Single swaps in a minibinder against a Paenibacillus YopX family protein

The starting design was a helical minibinder of 69 residues, and modelling could not place it reliably on its target, a YopX family protein from Paenibacillus. All structures and binding outcomes here were computed rather than measured.

Target sequence: MGREYKFRVWDILGKRMLQWGDIFDLPAWEIFPGTPEQRAFNVMQYTGLDDVEETEIYDGHLCTDDGVSVLQVLWLDSHHQWGVKVISGSGTLSIGLEFPLWHWDNCKQNGYRQLKIIGDVYTNPELLEV

Starting design: SKERRRKQLEILLPSVERAKRDGDADKERIRDLVQYEINYARSSPDFDDEDRRQVEELEAELEELMRQN

Predicted starting complex, target first:
């Protein structure tokens, strides 16, 4: 199955998230390295999975599966796939644990929970302060 | 990497131990997450005797957790 290739872009200077459709209005040199104005962007890839409300999960999203934990979506070098890192486990899960994103895929083993997006690392940095 | 895998297994053990003490812990969530890490470790081509010791300790703790009522 082919992956969908979509991106979101965080404009560091403008402090705003640019959706896949919005980046078509930017000149390519403003997104890629080497622009004279030192405009810097963080590019976040679509993971191929959606949350409980069918919102697309991107790199850098912050999610929860129990209303309490904060899980950051990122690429897991250790597993060579998309996953989450526990930012706040609230009593049971240790901070820093990493799990593959497919644990929350609807088609996986019985009793799997669904993720709900609660923010992202750029728009909601307060969620990282636990 | 092998170091990152071992670190993950090392910090999972306290999570299981905390779940055994917390009557409201979601045991099935913890089982699924822990079992993935165990399976990943056992399938790794560089799995060694130290990894086996870690995995067996974690399996024993998980088994105890799942037996609680």
């Amino acid at each position: 199955m082919g992956r969908e290739y979509k991106f979101r872009v965080w404009d560091i200077l403008g402090k705003r998230m640019l959706q896949w459709g919005d980046i078509f209005d930017l000149p390519a040199w403003e997104i890629f390295p080497g622009t004279p104005e030192q405009r810097a962007f963080n590019v976040m890839q679509y993971t191929g999975l959606d949350d409980v409300e069918e919102t697309e999960i991107y790199d850098g999203h912050l999610c929860t599966d129990d209303g309490v934990s904060v899980l950051q979506v990122l690429w897991l070098d250790s597993h060579h796939q998309w996953g989450v890192k526990v930012i706040s486990g609230s009593g049971t899960l240790s901070i820093g644990l990493e799990f593959p994103l497919w644990h929350w895929d609807n088609c996986k083993q019985n009793g799997y929970r669904q993720l709900k997006i609660i923010g992202d690392v750029y728009t909601n940095p307060e969620l990282l302060e636990v | 990497s092998k170091e990152r895998r071992r670190k993950q297994l090392e910090i999972l053990l306290p999570s299981v131990e905390r779940a055994k003490r917390d009557g409201d812990a979601d045991k099935e969530r913890i089982r699924d997450l822990v079992q993935y890490e165990i399976n990943y470790a056992r399938s790794s081509p560089d799995f060694d005797d130290e990894d086996r010791r870690q995995v067996e300790e974690l399996e024993a703790e998980l088994e105890e957790l799942m037996r609680q009522n």

Each variant carried one swap and was compared with the incumbent, the best design up to that point. Swaps always refer to the binder.

1. S15L, in the first helix, was predicted to be deleterious. It traded a small hydroxyl side chain for a greasy one, but neither version docked convincingly, so no contact could explain the drop. Ser15 stayed.

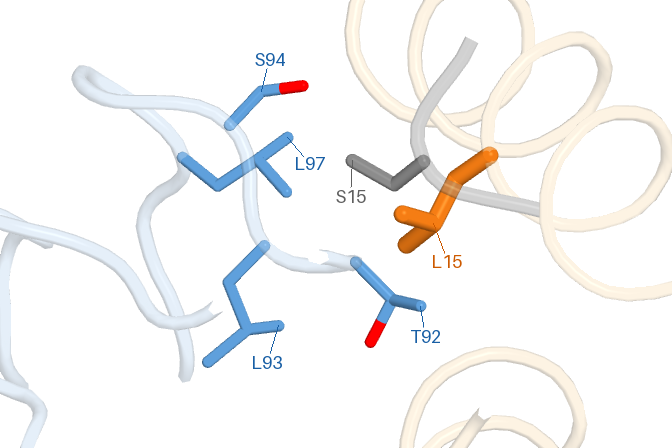
S15L near target Thr92, Leu93, Ser94 and Leu97, with the old side chain gray, the new one orange and target residues blue, as in all close-ups. In every panel, a dashed line is a polar contact in that particular model; the text goes by what most predictions agree on, which may be fewer bonds.

2. D22E was computed to be neutral. Lengthening this acidic side chain in the first helix left the binder's placement uncertain, and the swap was not kept.

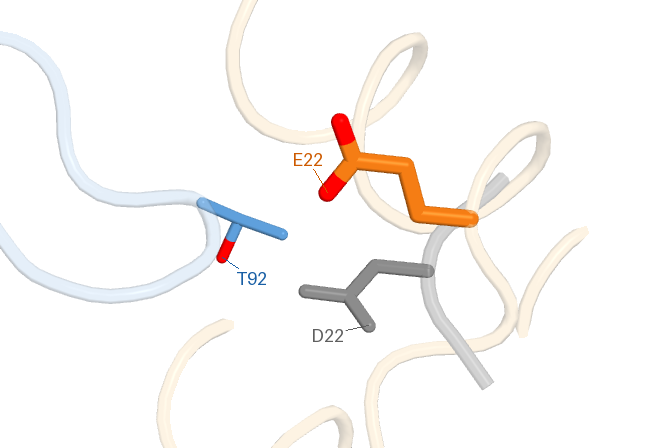
D22E beside target Thr92.

3. L33D, in the second helix, scored about level with the incumbent and was set aside. Replacing a hydrophobic residue with a charged one is drastic, but with neither design reliably docked, the tie said little about this position.

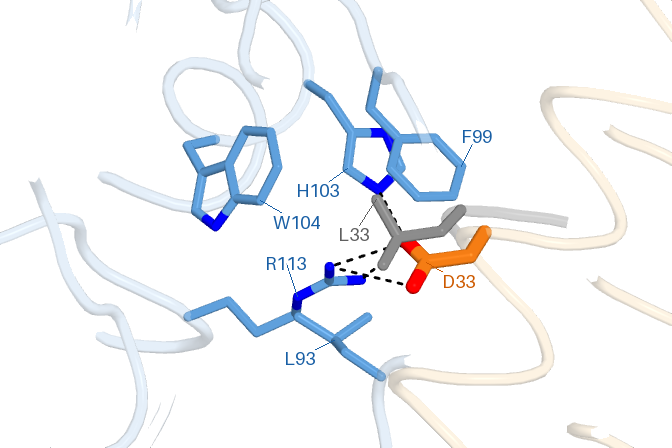
L33D with target Leu93, Phe99, His103, Trp104 and Arg113.

4. E17Q was expected to enhance affinity, and this variant became the incumbent. The binder now had a credible pose, yet Gln17, in the first helix, made no consistent contact with the target. Removing a negative charge may have helped indirectly, but the contacts did not explain the gain.

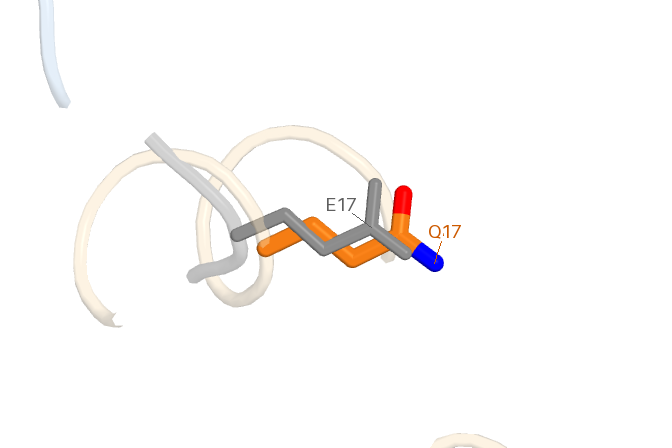
E17Q, with no target residue close enough to draw.

5. Y36K scored below the new incumbent. Tyr36, in the second helix, had rested against the target's Pro100, Trp102 and His103, and with lysine the pose became uncertain. A flexible, charged chain was probably a poor substitute for a flat ring among these cyclic side chains.

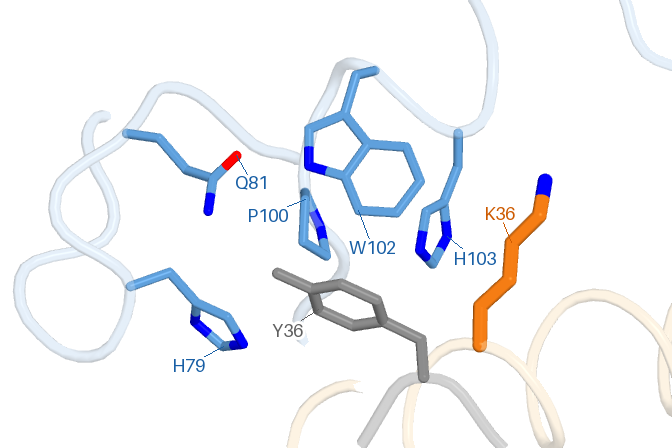
Y36K with target His79, Gln81, Pro100, Trp102 and His103.

6. The S15W variant was expected to be a much weaker binder. Ser15 had hydrogen-bonded to the backbone of Thr92 and Ser94 in a target loop, and also to the Ser94 side chain. Tryptophan left no reliable pose, probably because its large ring could not reproduce those close polar contacts.

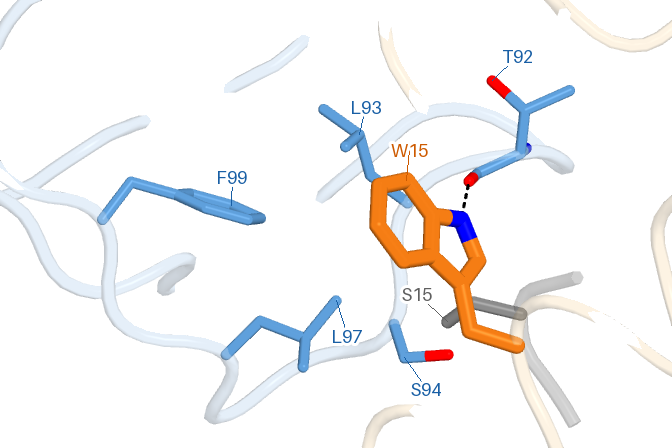
S15W with target Thr92, Leu93, Ser94, Leu97 and Phe99.

7. S15L, now made alongside Gln17, was predicted to be strongly deleterious. Leucine has no hydroxyl to offer target Thr92 and Ser94, and the defined pose was lost. The penalty was larger than in the first variant, plausibly because there was now a settled interface to disrupt.

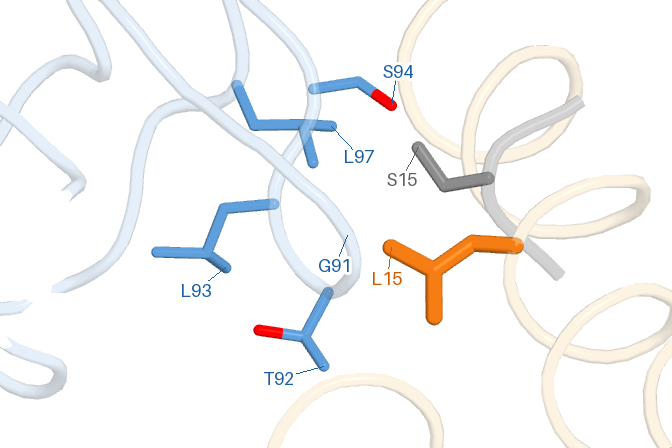
S15L with target Gly91, Thr92, Leu93, Ser94 and Leu97.

8. L12H was computed to be highly unfavorable. Leu12, in the first helix, had packed against Leu97 and Phe99 on a target strand, whereas the histidine variant found no dependable placement. A polar ring likely suited this hydrophobic patch poorly.

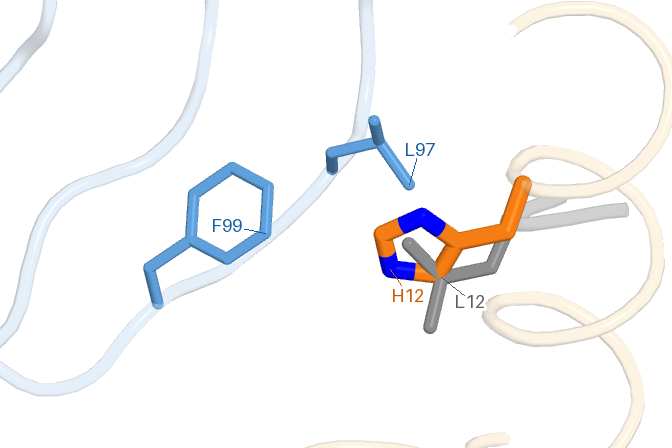
L12H against target Leu97 and Phe99.

9. S15E was expected to reduce affinity sharply. Glutamate can accept hydrogen bonds, but it is longer than serine, charged and normally unable to donate them. The binder no longer docked convincingly, suggesting that polarity alone did not satisfy the target's Thr92 and Ser94.

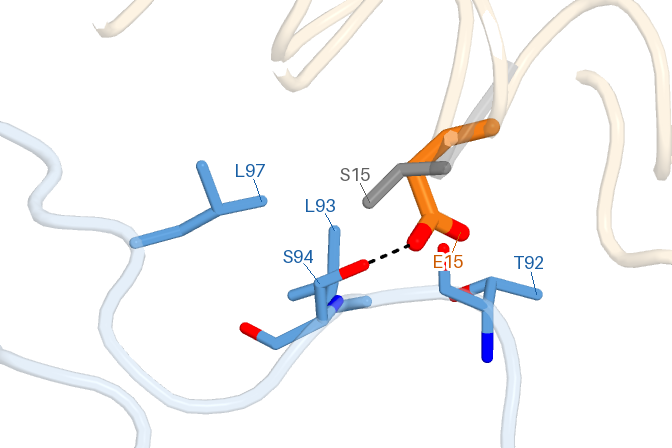
S15E with target Thr92, Leu93, Ser94 and Leu97.

10. S15G scored far below the incumbent and also left the pose unresolved. Glycine cannot crowd the target, so bulk could not explain every loss here, although glycine may also loosen a helix. All four replacements lacked serine's hydroxyl, which pointed to its hydrogen bonds as the likely requirement.

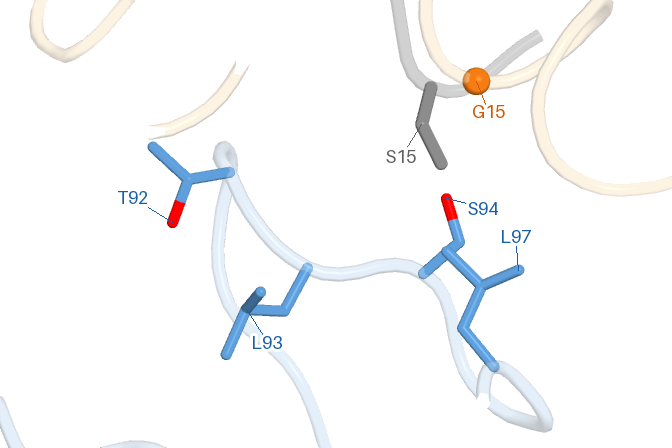
S15G with target Thr92, Leu93, Ser94 and Leu97.

11. For E37M, a large drop in affinity was predicted. Glu37, in the second helix, had hydrogen-bonded to target His79 while lying against Phe99. Methionine offers similar reach without the carboxylate, and the variant had no trustworthy pose, so the polar link probably mattered.

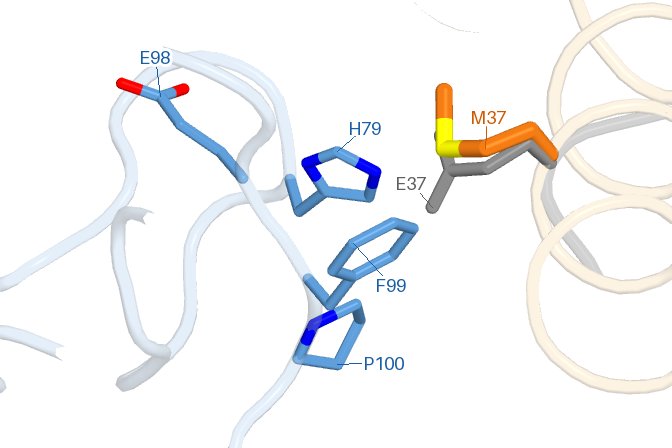
E37M laid onto the earlier design's pose, with target His79, Glu98, Phe99 and Pro100.

12. I30H was computed to be very unfavorable. Ile30, early in the second helix, had leaned on target Thr92, and with histidine the docking became unreliable. A branched aliphatic group may have fitted this loop better, or helped hold the binder's own helices together.

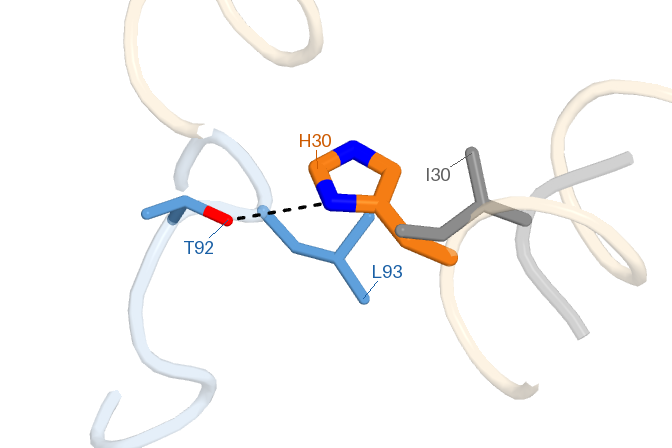
I30H beside target Thr92 and Leu93.

13. Y40W was predicted to be beneficial and was carried forward with Gln17. Tyr40, in the second helix, had packed on target His79 and hydrogen-bonded to the backbone of Ser78. Tryptophan kept the packing but gave up that bond. The pose shifted, and binder Gln8 lost its packing against target Glu98. The broader ring may have covered His79 better, though the contacts alone did not account for the gain.

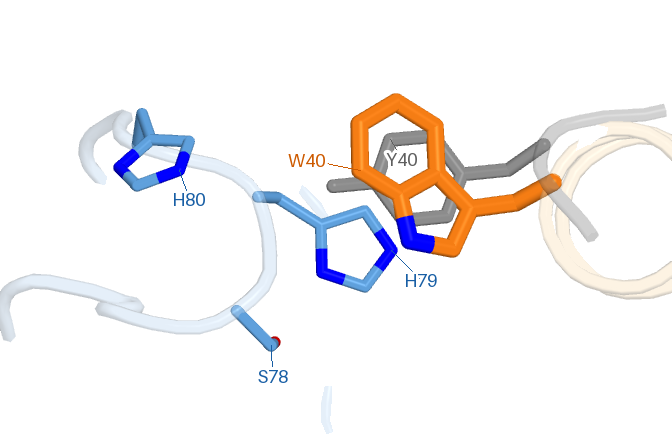
Y40W with target Ser78, His79 and His80.

14. The L12F variant was expected to be a weaker binder than the Trp40 incumbent. Leucine had touched target Leu97 and Phe99, while phenylalanine kept Phe99, left Leu97 and reached Pro100 and His103. New neighbors did not guarantee a better fit. Together with L12H, this suggested that the site preferred an aliphatic shape to a ring.

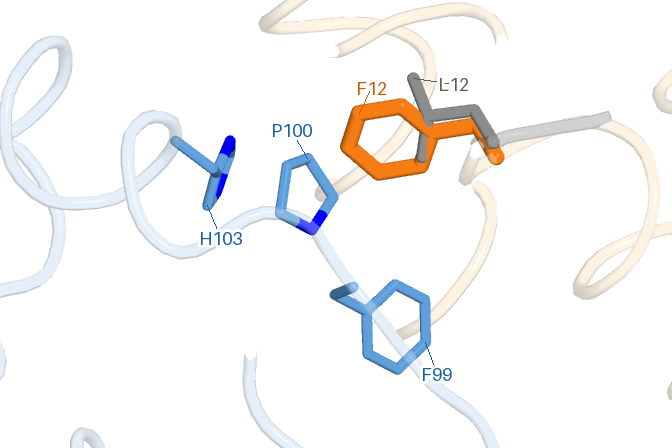
L12F, with the old binder laid onto the new pose, near target Phe99, Pro100 and His103.

15. L33M was predicted to be strongly deleterious. Leu33 had nestled among the target's Leu93, Phe99, His103 and Trp104, and methionine retained only Phe99 and Trp104. Branched leucine seemingly filled this pocket better than a linear chain. The earlier tie for L33D had probably just reflected the lack of a settled interface.

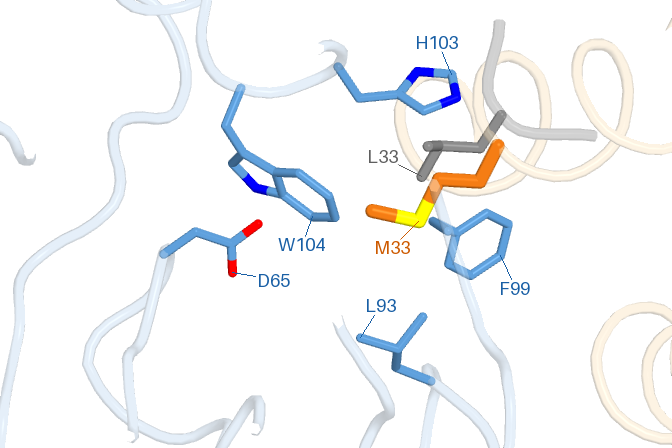
L33M with target Asp65, Leu93, Phe99, His103 and Trp104.

16. D26T left predicted affinity essentially unchanged and was not adopted. Asp26, in the loop between the first two helices, had packed against target Arg113 and formed a salt bridge with it, whereas threonine only grazed it. Binder Gln8 meanwhile regained its packing on target Glu98. Either the salt bridge was worth little or the two changes offset each other.

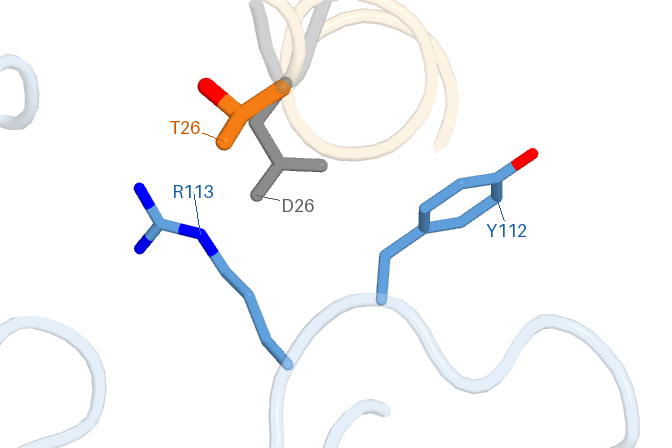
D26T near target Tyr112 and Arg113.

17. Q8N scored far below the incumbent. Gln8, in the first helix, had lain against target Leu97 and hydrogen-bonded to the backbone of Glu98. Asparagine has the same amide on a chain one carbon shorter, and it left the binder without a clear pose. The amide probably needed glutamine's full length to reach the strand.

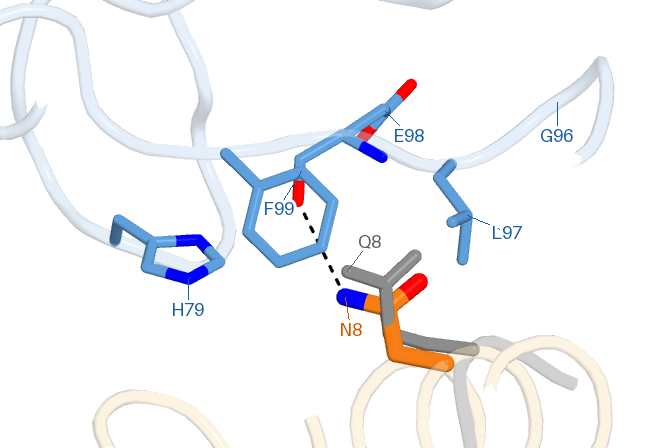
Q8N with target His79, Gly96, Leu97, Glu98 and Phe99.

18. R31H was predicted to be neutral, so Arg31 remained. This residue of the second helix had only brushed target Tyr112, and histidine made no lasting contact. The position appeared to lie on the fringe of the interface, with little to lose.

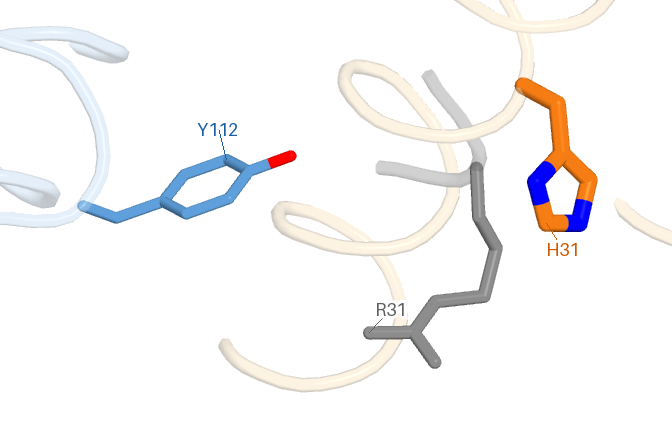
R31H near target Tyr112.

19. I11L was expected to enhance affinity and was kept. Ile11, in the first helix, had packed on target Gly96 and Leu97. Leucine held both, added packing on Ser94 and hydrogen-bonded to it through the binder's backbone. Binder Ser15 also gained contact with target Leu93. Moving the branch one carbon outward may have let the helix settle more snugly against this loop.

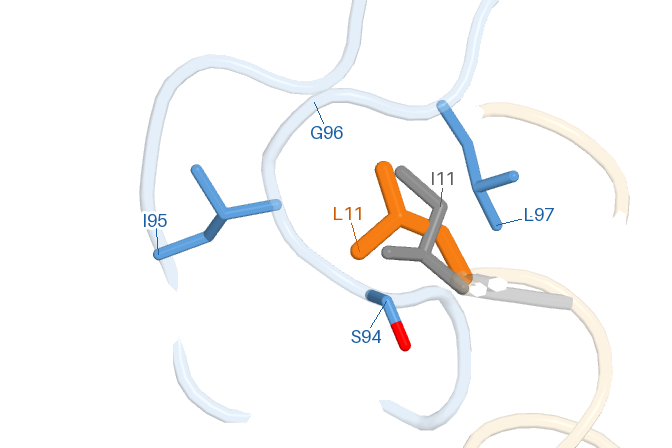
I11L with target Ser94, Ile95, Gly96 and Leu97.

The best design overall combined E17Q, Y40W and I11L. It scored far above the starting design and had a confidently predicted interface.

Final design: SKERRRKQLELLLPSVQRAKRDGDADKERIRDLVQYEINWARSSPDFDDEDRRQVEELEAELEELMRQN

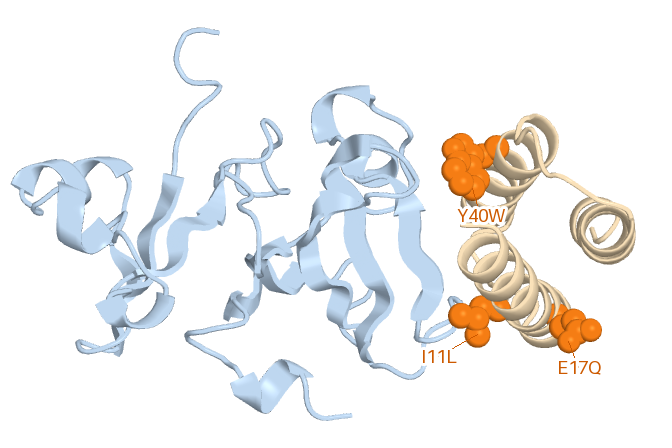
The final complex, with the target pale blue, the binder pale orange and the side chains that differ from the start as orange spheres.

The predictions favored two helices covering the target's loop and strand from Thr92 to Pro100, along with neighboring His79, Trp102, His103 and Trp104. On the binder's first helix, they favored glutamine at 8 to reach the Glu98 backbone, leucines at 11 and 12 around Leu97, and serine at 15 to hydrogen-bond with Thr92 and Ser94. Away from the contact surface, glutamine was preferred to glutamate at 17.

On the second helix, they favored isoleucine at 30 against Thr92, leucine at 33 in the pocket by Phe99 and Trp104, tyrosine at 36 against Pro100 and Trp102, and glutamate at 37 and tryptophan at 40 beside His79. In the final model, binder Arg4 and Arg29 formed salt bridges with target Glu98 and Asp65, and binder Arg18 hydrogen-bonded to target Thr92 and Ser94, but none of these arginines was varied. Binder positions 26 and 31 each tolerated the one swap tried.

The predictions argued against removing the hydroxyl at 15, shortening the side chain at 8, placing rings at 12 or 30, putting lysine at 36, or using methionine at 33 or 37. At the center of this interface, even a swap that kept the general chemistry was computed to be costly when it altered reach or shape in a way the site could not accommodate.